Engineer: What is the target, and where does the binder sit?

Analyst: It is an MTH1187 family thiamine-binding protein from an uncultured Bacteroides species. The site spans a mostly nonpolar stretch of strands, a neighbouring helix and the surrounding loops. Every structure and outcome here is computed, and no affinity is measured.

Engineer: The target sequence is MSVIMEFAIFPIDKGEHVSQYVKKVVEMIDTLPCKSQLTPMGTIVECDTMDECLAVISKANAILEQDAERVYCTATFDNKPGKKDQMEHKIKAVRGE

The starting design, a 79-residue minibinder, is GSEEELKRIAVEKGYYEAFDIVQKYPEIAFDLYLYMYKKYGKPWPAILALEFLKDPKERDEKIKKTPYREVREALRRYQ

Here is the predicted structure of the unmutated complex.
């Protein structure tokens, strides 16, 4: 099973000081075994299961909740059971614009 | 750098660069996030823009005519 998630998460109570909080989330994602890539509108993560993708979101939110009163999160998912390594194909299609 | 050049950079590089630009130049944050919103058609840049309006009249003029319901719903939460 292969799940590709594109999500964006950030605090919305920090005014102009968002960058330092999102950096902590990106650093946490970089420690995970899932493939990931930053895009202009979020982060793409490819995991084996939906539960693994949801865990990434949960960990990211927990990081931000330490210092934020409100956290915004959006996510979209493309779940293709029985297929792996779909993130590279999806990225190539976007870059082909 | 002109505001127009910063807007182009934000759209090209995306959210990480936009957050750094806004930290350095908060006075253009509303217009920068709104520009990103119009170029990408995603709601989150417009939602961020709402945090930088000091003048409710400007917010109503620039945002309430948006075609995106989720942005209009977010605007209602600030009222």
């Amino acid at each position: 099973m292969s799940v590709i998630m594109e999500f964006a998460i950030f605090p919305i109570d920090k005014g102009e000081h968002v960058s330092q909080y999102v950096k902590k989330v990106v650093e946490m994602i970089d420690t995970l075994p899932c493939k990931s890539q930053l895009t202009p509108m979020g982060t793409i993560v490819e995991c084996d299961t939906m539960d693994e993708c949801l865990a990434v979101i949960s960990k990211a939110n927990a990081i931000l909740e330490q210092d934020a009163e409100r956290v915004y999160c959006t996510a979209t998912f493309d779940n293709k059971p029985g297929k792996k390594d779909q993130m590279e194909h999806k990225i190539k299609a976007v870059r082909g614009e | 750098g002109s505001e127009e050049e910063l807007k182009r950079i934000a759209v090209e590089k995306g959210y990480y660069e936009a957050f750094d630009i806004v930290q350095k130049y908060p006075e253009i944050a509303f217009d920068l996030y709104l520009y990103m919103y119009k170029k990408y058609g995603k709601p989150w840049p417009a939602i961020l823009a709402l945090e930088f309006l000091k003048d409710p009249k400007e917010r109503d003029e620039k945002i309430k005519k948006t075609p995106y319901r989720e942005v209009r719903e977010a605007l209602r939460r600030y009222q």

Every substitution is in the binder. What does G14L do? That loop glycine only grazes target P40.

Analyst: Predicted binding is weaker, and the variant has no reliable placement on the target. The loop may need glycine's flexibility or lack room for leucine.

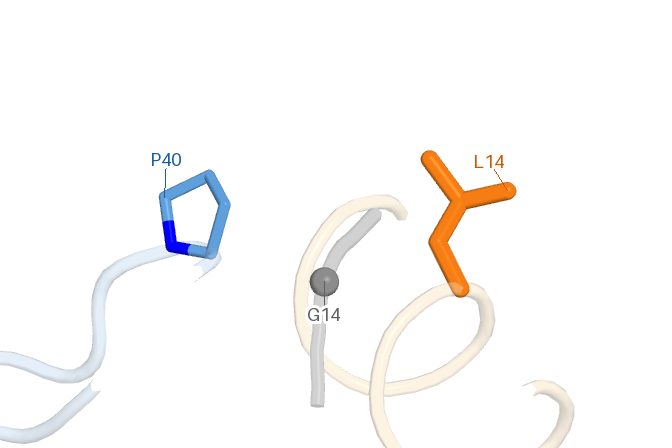
G14L near target P40, overlaid on the earlier pose, with the old side chain gray, the new one orange and target residues blue. Dashes in these pictures mark polar contacts in a single prediction; some don't hold up in repeat predictions, and the text doesn't count them.

Engineer: What about I47D with E51D? Both are in binder helix 4, where I47 touches target Y72 and E51 touches target I12.

Analyst: The pair scores below the starting design, with no trustworthy pose. Short, charged aspartates probably suit these nonpolar partners poorly, though their effects can't be separated.

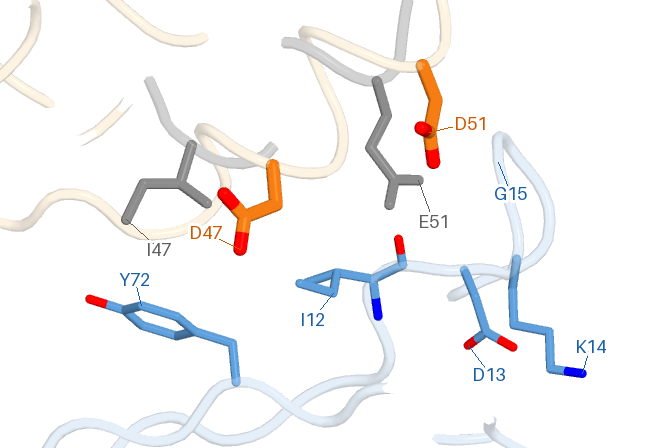
I47D and E51D overlaid on the earlier pose, near target I12, D13, K14, G15 and Y72.

Engineer: And Y15F? In helix 2, Y15 lies against target V22, M41 and G42, hydrogen-bonds to T43, and makes a backbone hydrogen bond with P40.

Analyst: That is a predicted gain, making this variant the incumbent. F15 keeps the backbone bond and the contacts with target M41 and G42, and trades V22 for A8 and F10. Binder Y16 takes over the hydrogen bond to target T43. Without its hydroxyl, the ring probably settles more easily among nonpolar strand residues.

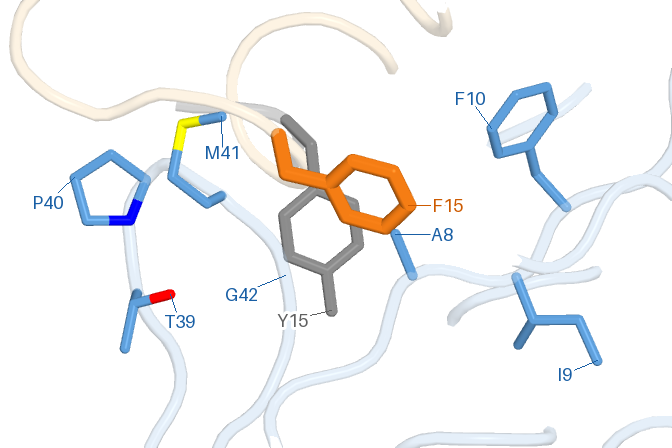
Y15F among target A8, F10, P40, M41 and G42.

Engineer: Take D20S with A74I. D20 hydrogen-bonds to target S19 and forms a salt bridge with K23, while A74 has no steady target contact.

Analyst: Predicted binding is weaker. S20 only brushes target S19, and I74 makes no lasting contact. Losing the aspartate's polar links is the likelier cause, although I74 could affect the fold.

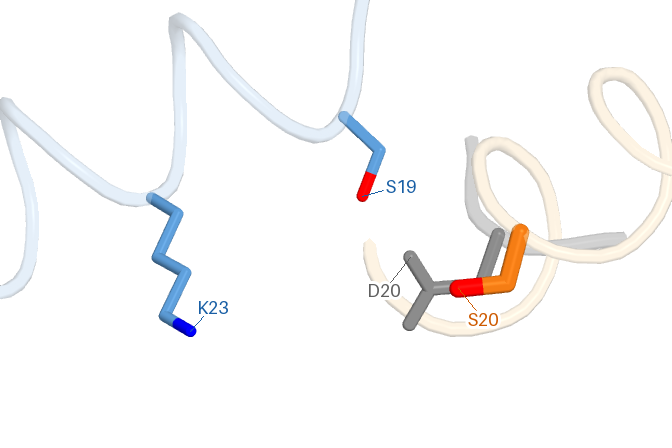
D20S beside target S19 and K23.

Engineer: How does Y40F fare? Y40, in helix 3, rests against target M41.

Analyst: It scores about level with the incumbent and isn't kept. F40 touches target P40 as well as M41, but binder F15 loses A8, F10 and G42. The hydroxyl seems dispensable here.

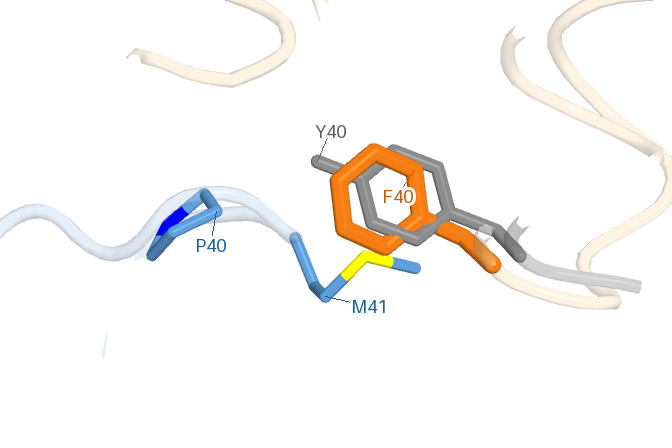
Y40F beside target P40 and M41.

Engineer: What happens with I47M, at the contact with target Y72?

Analyst: It scores below the incumbent. M47 still meets target Y72, while binder F15 loses target A8 and G42, and binder Y16 loses target V26. In this setting methionine may shift how helix 2 sits.

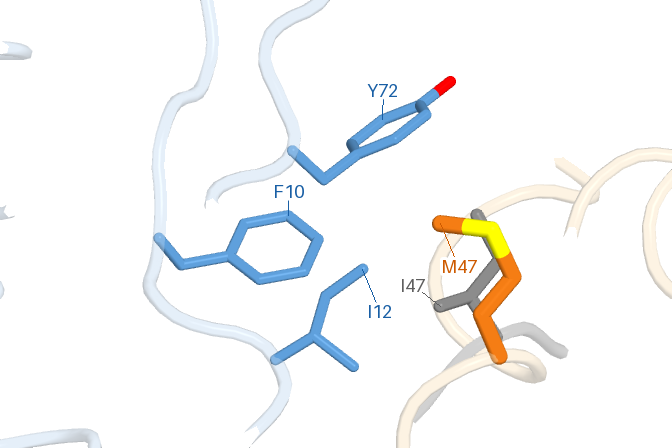
I47M near target F10, I12 and Y72.

Engineer: And F19K with I47V? F19 sits against target F10, V18, S19 and V22, and I47 against Y72.

Analyst: The predicted loss is large, and no dependable pose emerges. Putting lysine's charge in a mostly nonpolar patch is a plausible cause, but the smaller valine may contribute.

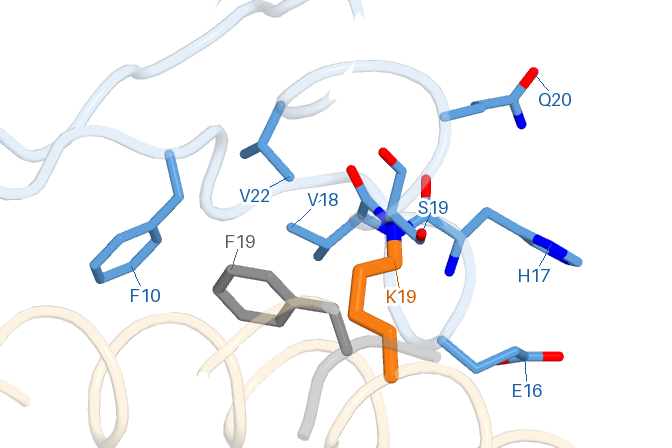
F19K overlaid on the earlier pose, near target F10, V18, S19 and V22.

Engineer: What of W44V? This helix 4 tryptophan touches target F10 and Y72.

Analyst: Predicted binding is weaker. V44 keeps both partners and adds target T74, but binder F15 loses A8, F10 and G42. Valine probably can't fill the space as tryptophan's broad ring does.

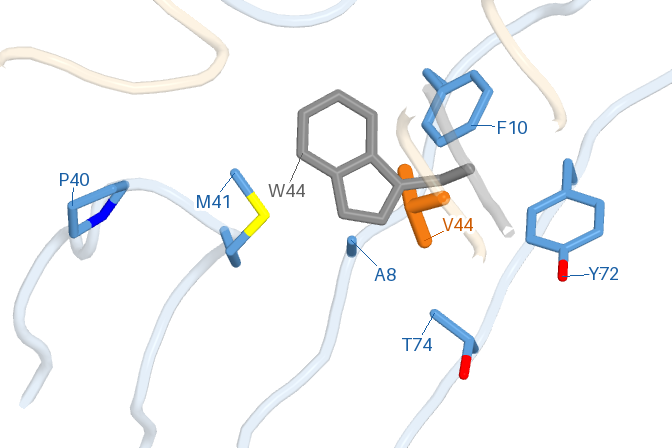
W44V near target A8, F10, M41, Y72 and T74.

Engineer: Consider V22E. Binder V22 leans on target E16.

Analyst: It scores far below the incumbent, and its placement is uncertain. A glutamate beside the target's glutamate would be expected to repel it.

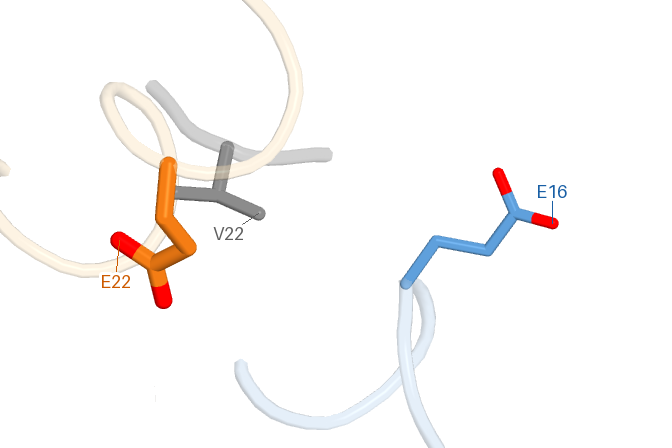
V22E beside target E16.

Engineer: What about F15D, V22L, W44S and L48E together? F15 touches target A8, F10, M41 and G42 and bonds to the P40 backbone. Binder V22 meets target E16, W44 meets F10 and Y72, and L48 meets F10.

Analyst: Predicted binding is much weaker, with no credible pose. The nonpolar cover over target F10 largely turns polar or charged, which probably explains it, though no single substitution can be blamed.

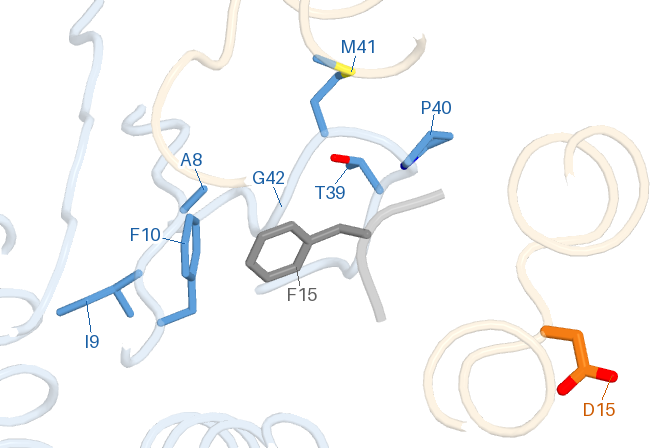
F15D overlaid on the earlier pose, among target A8, F10, P40, M41 and G42.

Engineer: And F15M with P26K? F15 has those same contacts, and P26, in helix 3, touches target E16.

Analyst: This is a large predicted loss, again without a settled pose. Methionine lacks the flat ring, and replacing proline may disturb the start of helix 3. Either could outweigh any attraction between lysine and target E16.

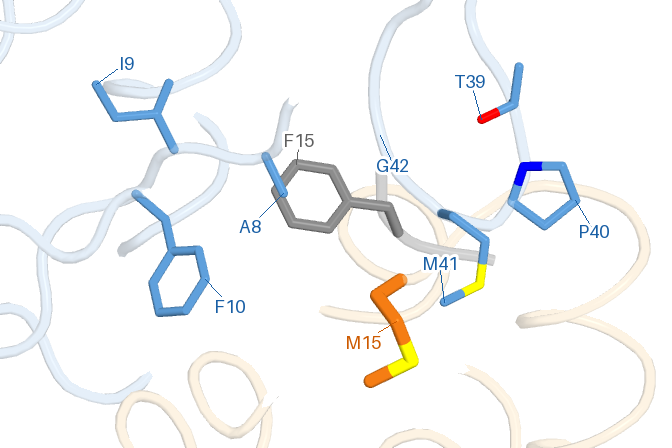
F15M overlaid on the earlier pose, among target A8, F10, P40, M41 and G42.

Engineer: How does Y40R do, in place of the ring against target M41?

Analyst: It falls far below the incumbent and can't be placed reliably. Since phenylalanine is tolerated, the likely problem is swapping an aromatic ring for a charged chain beside a nonpolar loop.

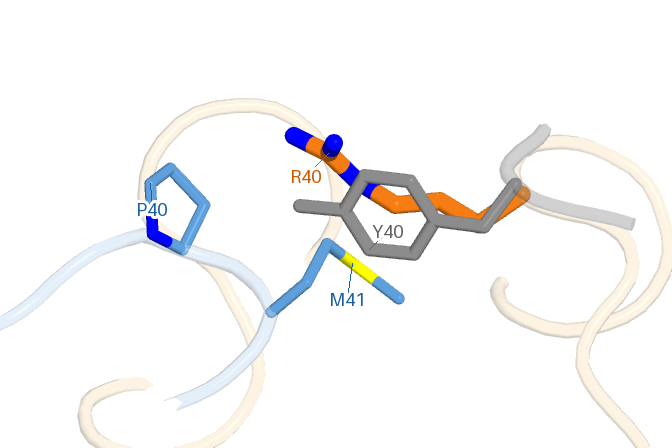
Y40R near target P40 and M41.

Engineer: Take V22K with Y78W. Binder V22 contacts target E16, and Y78, in helix 6, just skims target I12 and R70.

Analyst: Predicted binding is far weaker, and the pose is unresolved. Opposite charges don't guarantee a gain. With glutamate also faring badly, binder position 22 may need a nonpolar side chain, though tryptophan's bulk could be responsible.

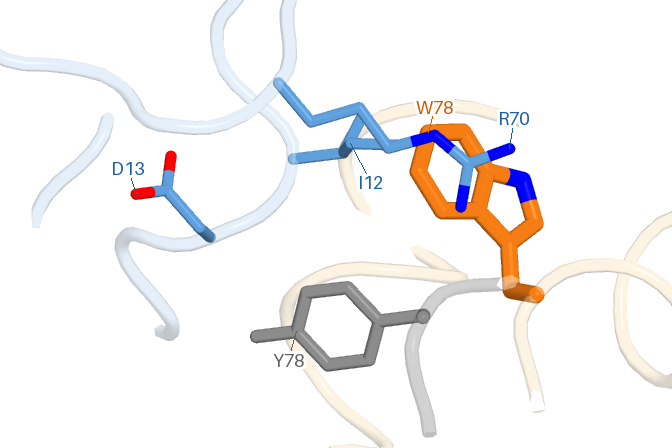
Y78W overlaid on the earlier pose, near target I12, D13 and R70.

Engineer: What about F19L with I47M? F19 contacts target F10, V18, S19 and V22, and I47 contacts Y72.

Analyst: The pair scores above the incumbent and replaces it. L19 gives up target F10 but keeps its other partners, M47 stays on Y72, and binder W44 gains A8 and M41. Because I47M alone is a predicted loss, leucine makes the difference, at least alongside methionine. Its smaller size may let neighbouring side chains seat better.

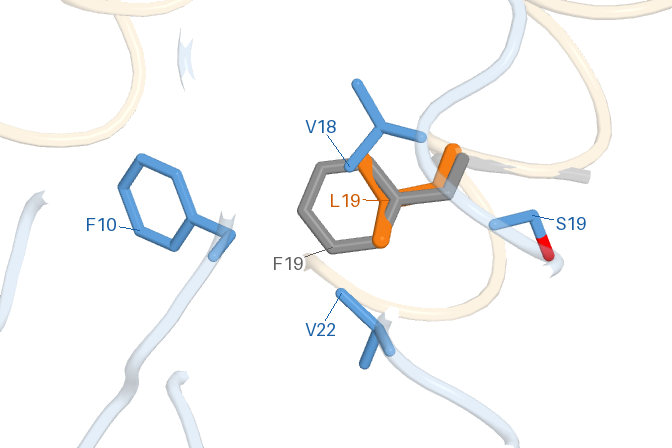
F19L near target F10, V18, S19 and V22.

Engineer: And P45V? That helix 4 proline touches target M41.

Analyst: Predicted binding is stronger, so V45 is carried forward. The valine hardly reaches target M41, but binder F15 regains M41, Y16 regains V26, and M47 picks up F10, while a few other contacts lapse. The benefit looks indirect, perhaps from a small adjustment of helix 4.

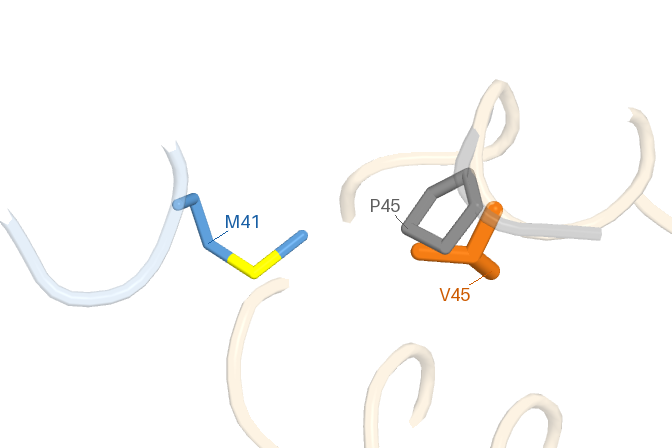
P45V beside target M41.

Engineer: How about Q23H with K42W? Q23 lightly brushes target E16, H17, S19 and Q20, and K42, in a loop, lies against target M41.

Analyst: The variant scores far below the incumbent. H23 hydrogen-bonds to the backbone of target E16, and W42 retains M41. However, binder F15 and Y40 both lose M41, and Y40 loses P40 too. Tryptophan may crowd that loop, though histidine's role isn't isolated.

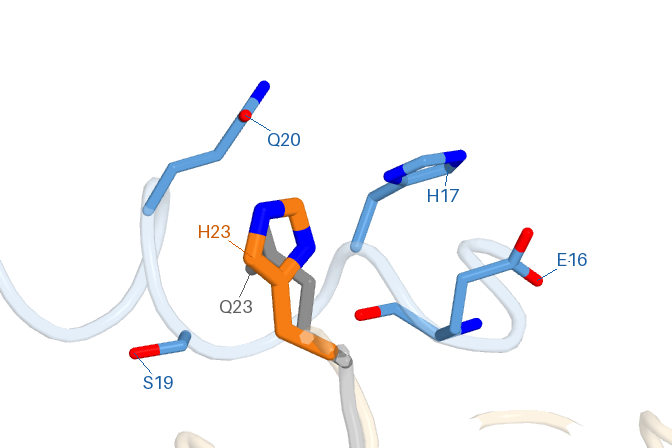
Q23H near target E16, H17, S19 and Q20.

Engineer: What do Y40I and M47F do? Y40 now touches target P40 and M41, and M47 touches F10, I12 and Y72.

Analyst: They bring a large predicted loss. I40 keeps only target M41, while F47 retains methionine's partners. Binder F15 loses target M41, W44 loses A8, and Y16 loses a hydrogen bond to the G42 backbone. Either the missing ring at 40 or the rigid new one at 47 could unsettle the fit.

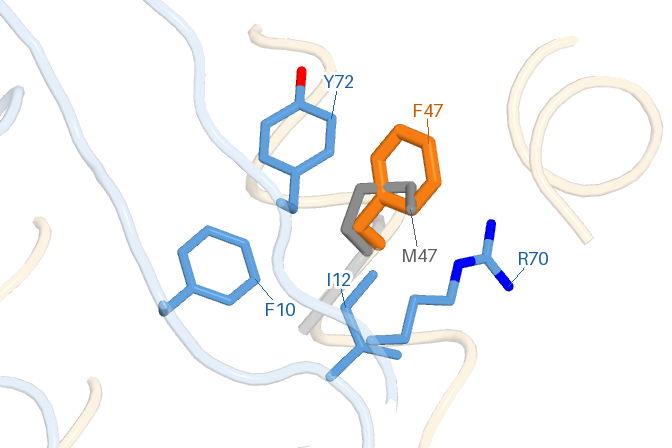
M47F near target F10, I12, R70 and Y72.

Engineer: Consider L19F, W44H, V45P and M47I. L19 touches target V18, S19 and V22, and W44 spans A8, F10, M41, Y72 and T74. V45 grazes target M41, and M47 meets F10, I12 and Y72.

Analyst: Predicted binding is much weaker. H44 keeps target F10 and hydrogen-bonds to T74, but loses the rest. F19 and P45 recover their old contacts, and I47 reaches only Y72. Those reversions undo earlier predicted gains, so histidine can't take all the blame, although a smaller side chain at 44 again seems a poor fit.

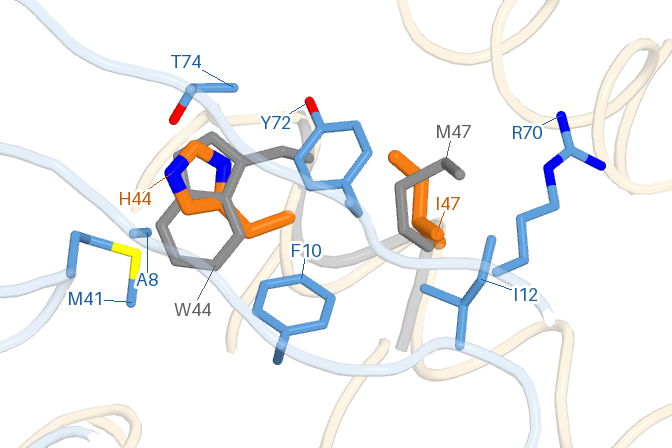
W44H and M47I near target A8, F10, I12, M41, Y72 and T74.

Engineer: And Q23L, Y35E, E51G and T66V? Q23 skims target E16, H17, S19 and Q20, and E51 now touches D13 and G15. Y35 and T66 have no steady target contact.

Analyst: This variant scores above the incumbent and takes its place. L23 rests against target E16 and H17, G51 scarcely meets G15, and E35 and V66 make no lasting contact. Binder F15 gains target V22, and binder M36 gains M41. Leucine's closer fit or removing an acid near target D13 could help, but neither is tested alone.

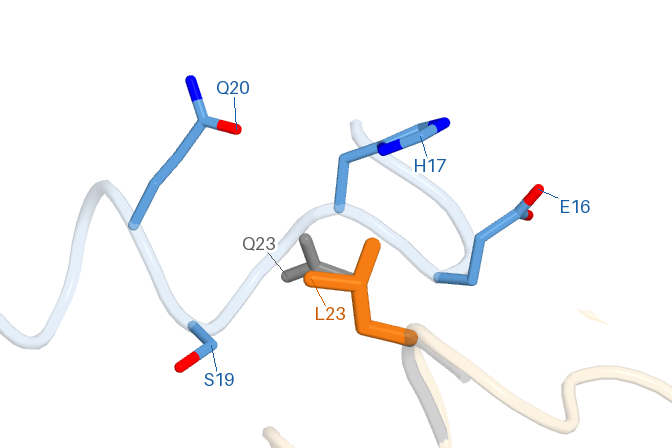
Q23L near target E16, H17, S19 and Q20.

Engineer: Which design is best overall?

Analyst: That one, carrying Y15F, F19L, Q23L, Y35E, P45V, I47M, E51G and T66V. It scores far above the start, with a confidently predicted interface. Its sequence is GSEEELKRIAVEKGFYEALDIVLKYPEIAFDLYLEMYKKYGKPWVAMLALGFLKDPKERDEKIKKVPYREVREALRRYQ

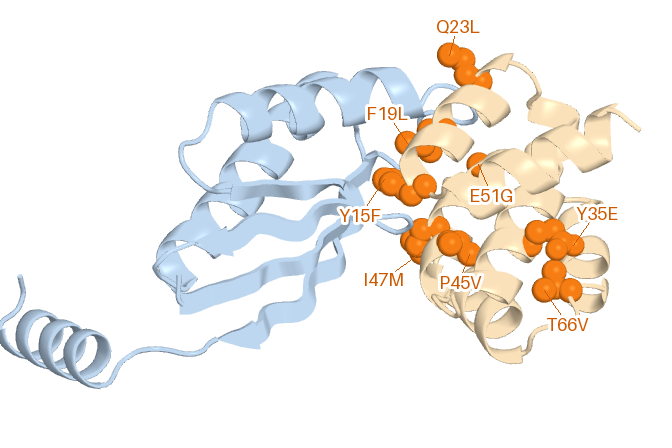
The final complex, with the target pale blue, the binder pale orange and the side chains that differ from the start as orange spheres.

Engineer: What does this target want from a binder?

Analyst: The predictions favor nonpolar cover over target F10, M41 and Y72. On the binder, that means phenylalanine at 15, tryptophan at 44 and an aromatic ring at 40, supported by L48. Leucine at 19 suits the target helix when paired with M47, which scores lower without it. Valine is preferred to proline at 45.

Around that core, the favored design keeps binder Y16 bonded to target T43, and binder D20 linked to target S19 and K23. Binder V22, L23, P26 and F52 surround target E16.

The predictions argue against enlarging binder G14, shrinking W44, or putting a charge at 22 or 40. Charges at 15, 19, 47 and 48 also look unfavorable, though that evidence comes only from combined substitutions.